Designing a minibinder against a Luteolibacter host attachment protein

The target was a host attachment protein from Luteolibacter, possibly a single domain of it: MRPLPSILVVADRGKVLAYLTGEDDVPRLHATTTFKEGTEKISDLVTDQAGAFPTPGGHGTSSAERLPLKEELEARCIRQIASMIEEWLAMPGVTSWGLCAPSQIHGAILEQVSRDTLERLSSKVKKDLVNASPAEVREAFGAPATVSSHS

The starting binder was: SLAEEVRRLHREVLRALREAFREAGGSRGGRRKLRAVRDDYARRYRTYRRRIAEARSPEERASIHRRMLMVPRYFRRYLLELIREYRAAR

Here is the predicted structure of the unmutated complex.
Amino acid sequence: MRPLPSILVVADRGKVLAYLTGEDDVPRLHATTTFKEGTEKISDLVTDQAGAFPTPGGHGTSSAERLPLKEELEARCIRQIASMIEEWLAMPGVTSWGLCAPSQIHGAILEQVSRDTLERLSSKVKKDLVNASPAEVREAFGAPATVSSHS
Amino acid sequence: SLAEEVRRLHREVLRALREAFREAGGSRGGRRKLRAVRDDYARRYRTYRRRIAEARSPEERASIHRRMLMVPRYFRRYLLELIREYRAAR
């Protein structure tokens, strides 16, 4: 029999969901988290640091400073996603997991989980399905364990 | 210390397992589930012990302890729920 992973994690840059699969292989929503807090405050953070905001003296690194801040905030979201995955994997009966996320962040998430958690990863789906129904999520993870569908 | 806390929680899980098996009695379904839970936990504890032995820095060791703390807490909570279920089914 082809079992679904014990937990299906579906994420993008703005949201993560976790579905627990029981013995009946029906995914049931366990948790959902939205990552709006950091991105909504980026302009406010720059404004609140008046020294950086009113330096019209042509600091040639001003645009470069904005790029590292955006990348840093994204990295923090990815670390938070990985931390939640570690917590979910600590639960009894969660012996395997699947990750569904856009290719841009899928690998980044996997770089942040522990070796033991990575060893329990049994399915990879490189899609953005955070707005998909549980049935669509199950279908995406229910393909054969081979890479024939989406490798 | 984190290591002492892990050992304390570990003993609590073992105690909860013994009680859960006692409360399940002769139930074949209950015993099968408890064996799966026990084996799952034992594997995680063995992995934890191995990772601690392999750790190369105090920072790595502390991280391994912190991650492990969650495991026995979740397992104990789950086992206490099973105990309540088994008592209610009697």
């Amino acid at each position: 029999m082809r079992p679904l992973p014990s937990i299906l994690v579906v994420a993008d840059r703005g949201k993560v969901l976790a579905y627990l699969t029981g013995e009946d292989d029906v995914p049931r929503l366990h948790a959902t988290t939205t990552f709006k807090e950091g991105t909504e405050k980026i302009s406010d953070l720059v404004t609140d640091q008046a020294g950086a905001f009113p330096t019209p003296g042509g600091h040639g690194t001003s645009s470069a400073e904005r790029l590292p801040l955006k990348e840093e905030l994204e990295a923090r979201c990815i670390r938070q996603i990985a931390s939640m995955i570690e917590e979910w994997l600590a639960m009894p009966g969660v012996t395997s997991w699947g990750l569904c996320a856009p290719s841009q962040i899928h690998g980044a998430i996997l770089e942040q989980v522990s070796r033991d958690t990575l060893e329990r990863l049994s399915s990879k789906v490189k899609k953005d399905l955070v707005n998909a129904s549980p049935a669509e999520v199950r279908e995406a993870f229910g393909a054969p364990a081979t890479v024939s569908s989406h490798s | 210390s984190l290591a002492e806390e892990v050992r304390r929680l570990h003993r609590e899980v073992l105690r909860a397992l013994r009680e859960a098996f006692r409360e399940a009695g002769g139930s074949r379904g209950g015993r099968r589930k408890l064996r799966a839970v026990r084996d799952d936990y034992a594997r995680r504890y063995r992995t934890y012990r191995r990772r601690i032995a392999e750790a190369r820095s105090p920072e790595e060791r502390a991280s391994i302890h912190r991650r492990m703390l969650m495991v026995p807490r979740y397992f104990r909570r789950y086992l206490l729920e099973l105990i309540r279920e088994y008592r209610a089914a009697r």

All structures and binding outcomes here came from computation, and none was measured.

The first design changed the binder's threonine 47 to isoleucine and arginine 51 to glutamine, both in its second helix. Thr47 had only grazed the target's Asp116, while Arg51 had formed salt bridges with the target's Asp116 and Glu119. The verdict was a large predicted loss. Both new residues merely brushed Asp116, and the binder's Glu54 lost its salt bridge to the target's Arg115. Neutral glutamine probably could not hold this charged patch together.

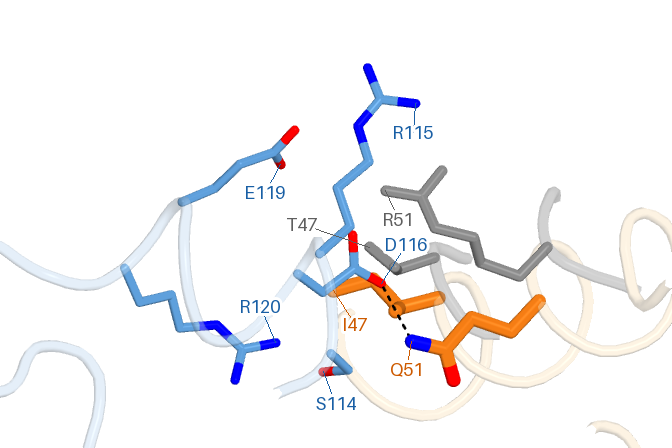
Arginine 51 to glutamine and threonine 47 to isoleucine near the target's Arg115, Asp116 and Glu119, with old side chains gray, new ones orange and target residues blue. Only one of the repeated predictions is pictured each time, with dashes for its possible hydrogen bonds; a bond that most other predictions lack is treated as absent in the text.

The next design changed arginine 43 to glutamine in the second helix and phenylalanine 75 to aspartate in the third. Arg43 had made no lasting contact, and Phe75 had rested against Pro92 in a target loop. The variant was predicted to be strongly detrimental. No reliable binding arrangement emerged. A carboxylate is costly to bury against a nonpolar proline ring, making Asp75 the likelier cause.

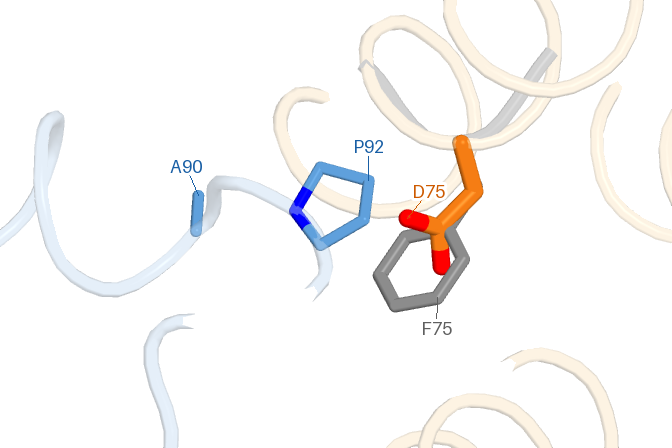
Phenylalanine 75 to aspartate, overlaid on the earlier pose beside the target's Ala90 and Pro92.

Arginine 43 to serine was then paired with threonine 47 to arginine. Of the old residues, only Thr47 had reached the target, lightly, at Asp116. Predicted affinity stood above that of the starting binder, and this design became the current lead. Ser43 stayed out of contact, while Arg47 lay against the target's Asp116, though near its like-charged Arg120. A longer, positive side chain plausibly suited the aspartate, but Ser43 may also have contributed.

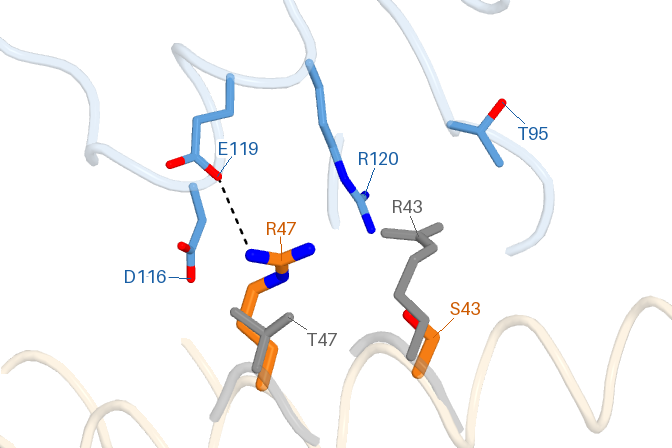
Threonine 47 to arginine and arginine 43 to serine, with the target's Thr95, Asp116, Glu119 and Arg120.

On this lead, arginine 44 to tryptophan came with methionine 70 to leucine. Arg44 had hydrogen-bonded to the target's backbone at Leu89, Ala90, Met91 and Val94, where a helix runs into a loop; Met70 had leaned on the target's Glu87. The prediction was a heavy loss. The binder found no dependable placement. Arginine can donate hydrogen bonds to several backbone carbonyls at once, which bulky tryptophan, with its single ring NH, probably could not reproduce.

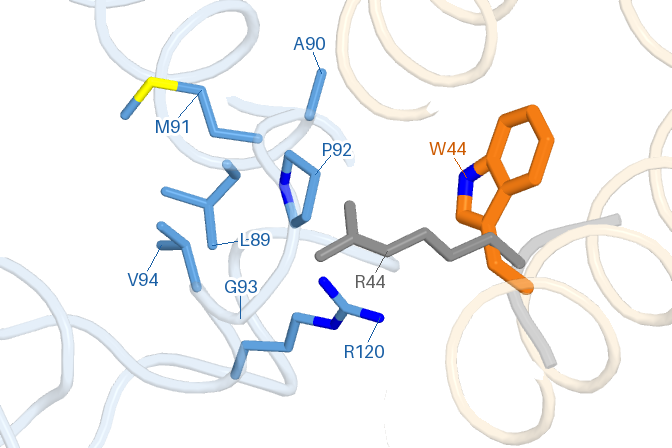
Arginine 44 to tryptophan, overlaid on the earlier pose beside the target's Leu89 to Val94 and Arg120.

Another design changed tyrosine 74 to alanine and phenylalanine 75 to tyrosine. Tyr74 had covered the target's Ala90 and Met91, and Phe75 its Pro92. The modelled effect was severely detrimental. Tyr75 still met Pro92, but Ala74 hardly reached the target, and the binder's Asp40 lost its hydrogen bond to the target's Gly93 backbone. Removing the ring at 74 likely left a gap, although the added hydroxyl at 75 could also have hurt.

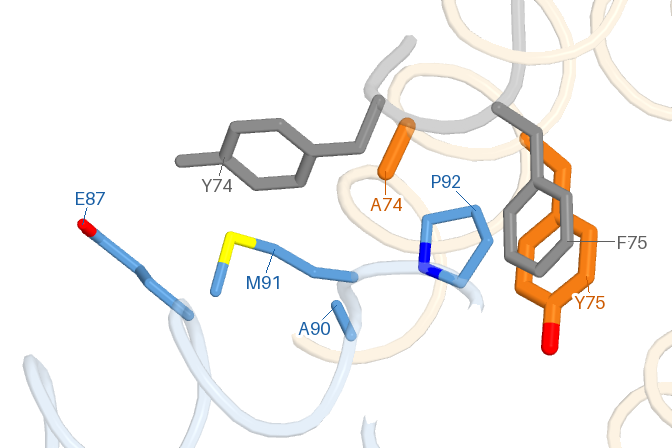
Tyrosine 74 to alanine and phenylalanine 75 to tyrosine, facing the target's Glu87, Ala90, Met91 and Pro92.

Arginine 51 to lysine was tried with tyrosine 74 to asparagine. In the current lead, Arg51 paired with the target's Asp116, and Tyr74 lay over its Ala90 and Met91. Predicted affinity fell far below the lead's. Lys51 touched Asp116 without a salt bridge, and Asn74 kept only Met91. Positive charge alone apparently did not secure the pairing, and small, polar asparagine covered less nonpolar surface.

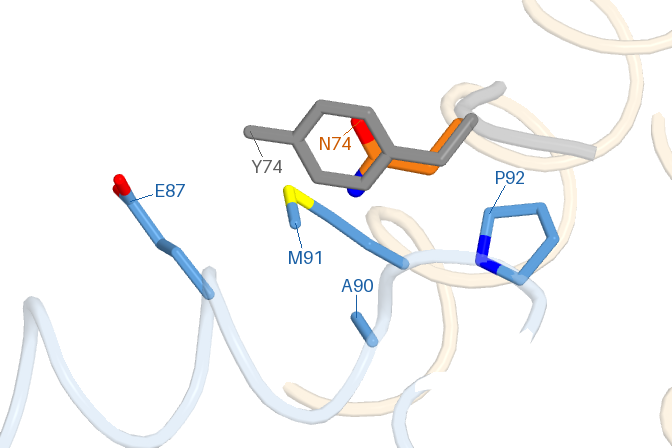
Tyrosine 74 to asparagine, with the target's Glu87, Ala90, Met91 and Pro92.

Next came valine 71 to aspartate and phenylalanine 75 to methionine, at third-helix positions that had sat against the target's Ala90 and Pro92, respectively. The verdict was a major predicted loss. The model could not settle on a bound arrangement. Asp71 would have faced a methyl group that offers nothing to a charge, and flexible methionine may have been a poor substitute for a flat ring.

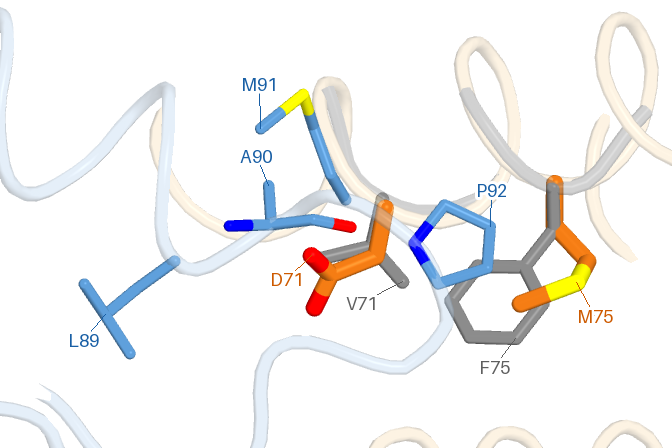
Valine 71 to aspartate and phenylalanine 75 to methionine, overlaid on the earlier pose beside the target's Leu89 to Pro92.

The following design changed aspartate 40 to serine and arginine 67 to asparagine. Asp40 had hydrogen-bonded to the target's Gly93 backbone, and Arg67, in the third helix, had touched its Ser114. The variant was predicted to be detrimental. The binder shifted, leaving Ser40 grazing the target's Ala90 and Pro92, and Asn67 faintly touching its Ala31 to Thr33 and Met84. The shorter side chains may have lacked the reach to hold the original position.

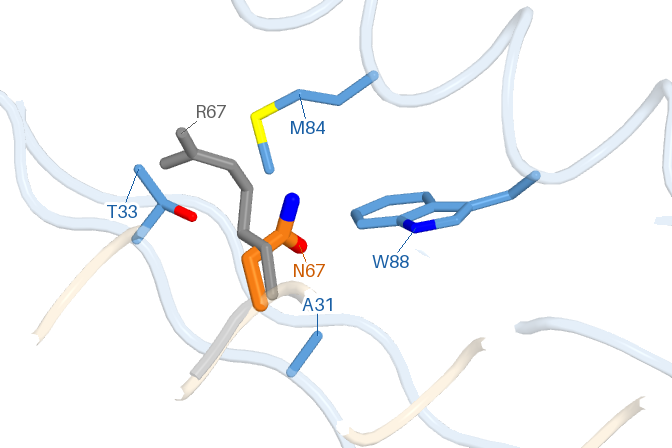
Arginine 67 to asparagine, with the old binder overlaid on the new pose near the target's Ala31, Thr33, Met84 and Trp88.

Arginine 47 to glutamate was combined with methionine 70 to asparagine. The old residues had rested on the target's Asp116 and Glu87, respectively. Computed affinity stood well below the current lead's. Glu47 put negative charge beside Asp116, and Asn70 only skimmed the target's Glu87 and Ala90. Repulsion and thinner packing probably outweighed a new hydrogen bond from the binder's Tyr74 to Glu87.

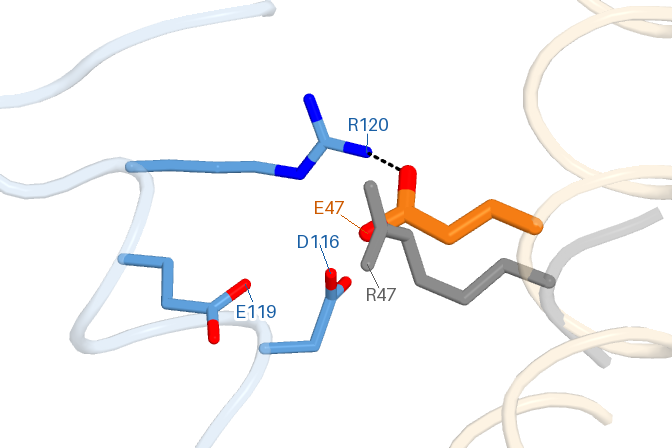
Arginine 47 to glutamate, near the target's Asp116, Glu119 and Arg120.

Arginine 44 to glutamate then accompanied valine 71 to leucine. Arg44 had bonded to the target's backbone around Leu89 to Val94, and Val71 had met its Ala90. The result was a steep predicted loss. No trustworthy complex formed in the model. Glutamate cannot donate hydrogen bonds to carbonyls, which again suggested that Arg44 was an anchor, though the larger Leu71 might also have crowded Ala90.

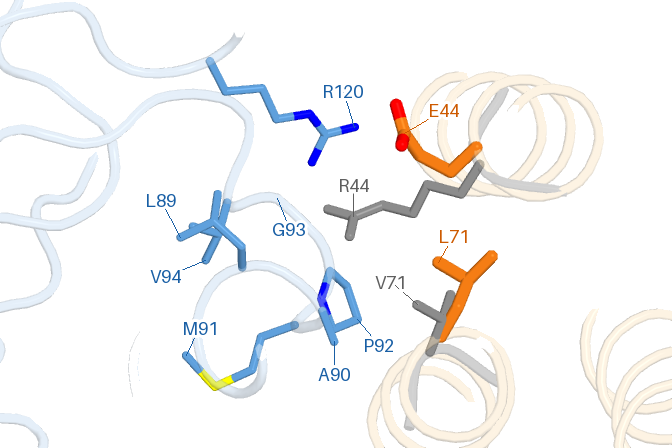
Arginine 44 to glutamate and valine 71 to leucine, overlaid on the earlier pose beside the target's Leu89 to Val94 and Arg120.

Two further replacements were arginine 67 to valine and methionine 70 to valine. The old side chains had contacted the target's Ser114 and Glu87, respectively. The modelled effect was detrimental. Val67 scarcely reached Ser114, and Val70 just brushed the target's Ala90. Valine was probably too short for these positions, and its branching also suits helices less well.

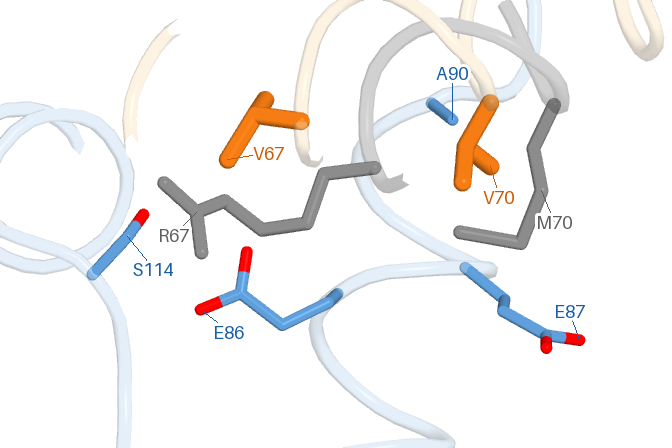
Arginine 67 to valine and methionine 70 to valine, with the target's Glu86, Glu87, Ala90 and Ser114.

The next design changed arginine 51 to histidine and tyrosine 78 to phenylalanine. Arg51 had formed a salt bridge with the target's Asp116, and Tyr78 had lain against its Pro92. Predicted affinity rose above the current lead's, and this design took over. Phe78 kept the proline contact. His51 hydrogen-bonded to the target's Arg115 and Glu119 while nestling against Arg115 and Asp116, and the binder's Arg50 gained a salt bridge to Glu119. Histidine can both donate and accept hydrogen bonds, so it may have fitted this mixed-charge helix better than arginine, lysine or glutamine, although it was not tested alone.

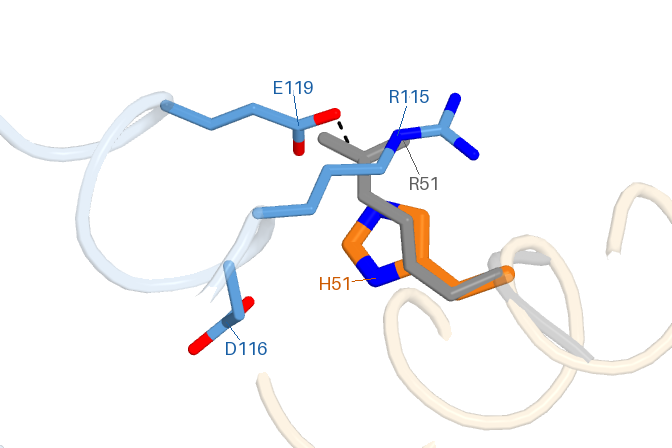
Arginine 51 to histidine, with the old binder overlaid on the new pose near the target's Arg115, Asp116 and Glu119.

On that background, proline 72 to glutamine came with phenylalanine 78 to tyrosine. Pro72, in the third helix, had no persistent target contact, and Phe78 had touched the target's Pro92. The verdict was a predicted gain, giving a new lead. Gln72 stayed off the target and Tyr78 remained on Pro92. The binder's Arg67 gained a hydrogen bond to the target's Glu86 backbone and a salt bridge to its Asp116, while the binder's Arg47 lost its packing there. Proline disrupts helices, so removing it may have positioned Arg67 better, but the contacts at the replaced positions did not explain the gain.

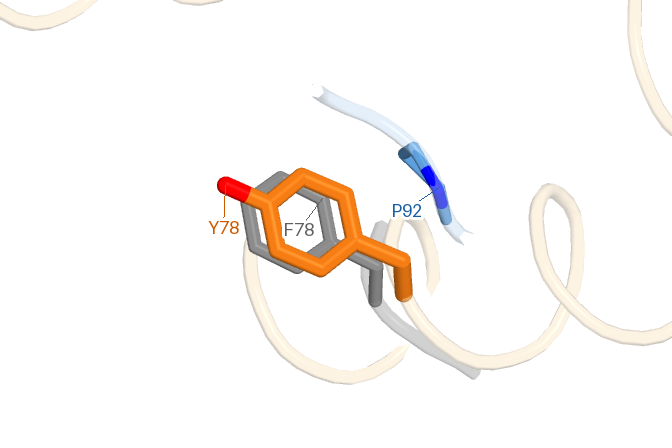
Phenylalanine 78 to tyrosine, beside the target's Pro92.

Aspartate 40 to asparagine was next paired with arginine 67 to leucine. Asp40 had bonded to the target's Gly93 backbone, and Arg67 now linked two target helices through Glu86, Asp116 and Thr117. The variant was predicted to be highly detrimental. The binder moved, with Asn40 bonding to the target's Ala90 backbone and Leu67 hardly touching its Glu87. Leucine's inability to form salt bridges or side-chain hydrogen bonds was a likely cause.

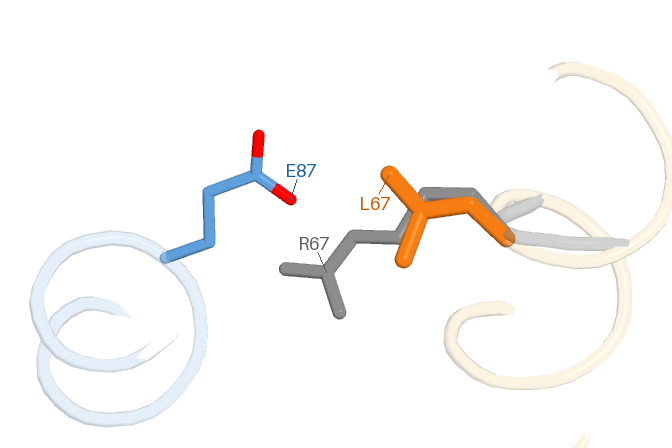
Arginine 67 to leucine, with the old binder overlaid on the new pose near the target's Glu87.

Another design changed phenylalanine 75 to alanine and tyrosine 78 to phenylalanine, where both old rings had pressed on the target's Pro92. Predicted affinity dropped far below the current lead's. Phe78 held its contact, but Ala75 nearly lost the proline, and contacts gained elsewhere did not compensate. Since an earlier lead had tolerated Phe78, the missing ring at 75 was the likelier reason.

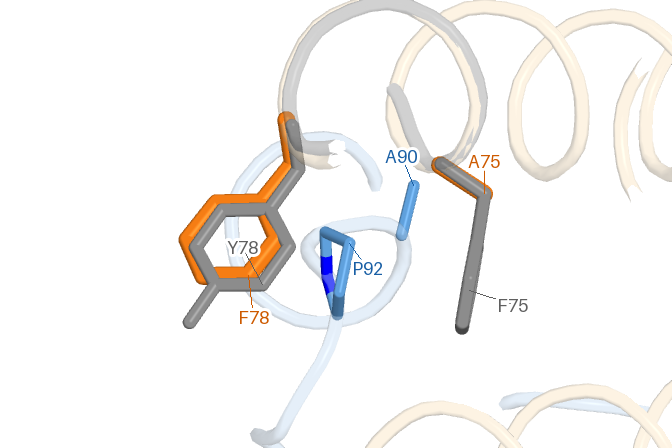
Phenylalanine 75 to alanine and tyrosine 78 to phenylalanine, with the target's Ala90 and Pro92.

Aspartate 40 to glutamate was tried with glutamate 54 to aspartate. Asp40 had bonded to the target's Gly93 backbone, and Glu54 had paired with its Arg115. The predicted verdict was roughly neutral, so the lead stayed. Both interactions survived, and Glu40 also touched the target's Pro92 and Thr95. Keeping a carboxylate seemed to matter more than its exact reach.

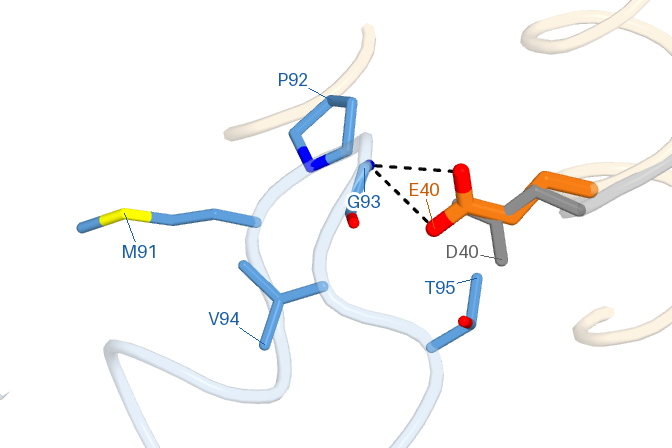
Aspartate 40 to glutamate, beside the target's loop from Met91 to Thr95.

Glutamate 54 to glutamine was then combined with phenylalanine 75 to leucine. The old residues had engaged the target's Arg115 and Pro92, respectively. The modelled effect was strongly detrimental. Leu75 still met Pro92, but Gln54 lost contact, and hydrogen bonds disappeared from the binder's Asp40, Arg44 and His51. Losing the charge, the aromatic ring or both probably loosened the wider interface.

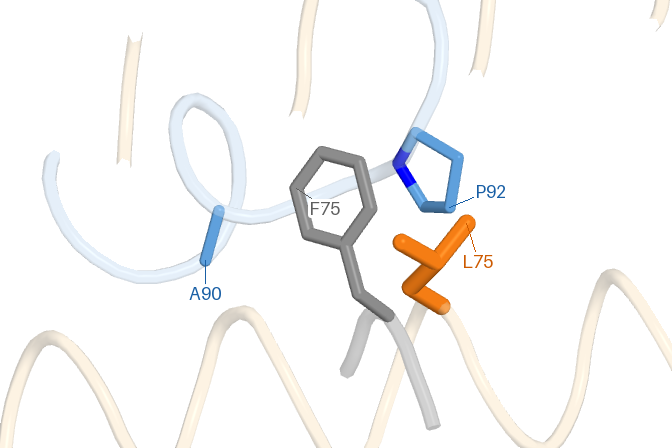
Phenylalanine 75 to leucine, with the target's Ala90 and Pro92.

The best design carried arginine 43 to serine, threonine 47 to arginine, arginine 51 to histidine and proline 72 to glutamine. It was predicted to bind far better than the starting binder, with a confidently modelled interface. Its sequence was: SLAEEVRRLHREVLRALREAFREAGGSRGGRRKLRAVRDDYASRYRRYRRHIAEARSPEERASIHRRMLMVQRYFRRYLLELIREYRAAR

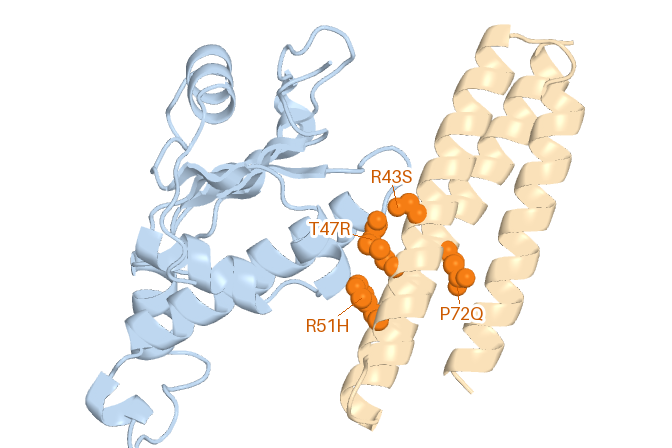
The whole final complex, with the target pale blue, the binder pale orange and side chains differing from the start as orange spheres.

Along the target's Glu86 to Thr95 stretch, the predictions favored a binder that combined backbone hydrogen bonds with nonpolar packing. That meant arginine at 44 and a carboxylate at 40 for the backbone, Met70, Val71 and Tyr74 over the target's Glu87, Ala90 and Met91, and Phe75 with an aromatic residue at 78 against its Pro92. At the target's charged Arg115 to Arg120 helix, they favored arginine at 47 and 50, histidine at 51 and an acid at 54, with Arg67 bridging the target's Glu86 and Asp116.

The predictions argued against acids at binder positions 44, 47, 71 and 75, shorter side chains at 67, 70 and 74, and probably proline at 72. Every design that replaced Arg44 or Phe75 fared far worse in the model. Because replacements always came in pairs, each single-position preference remained an inference.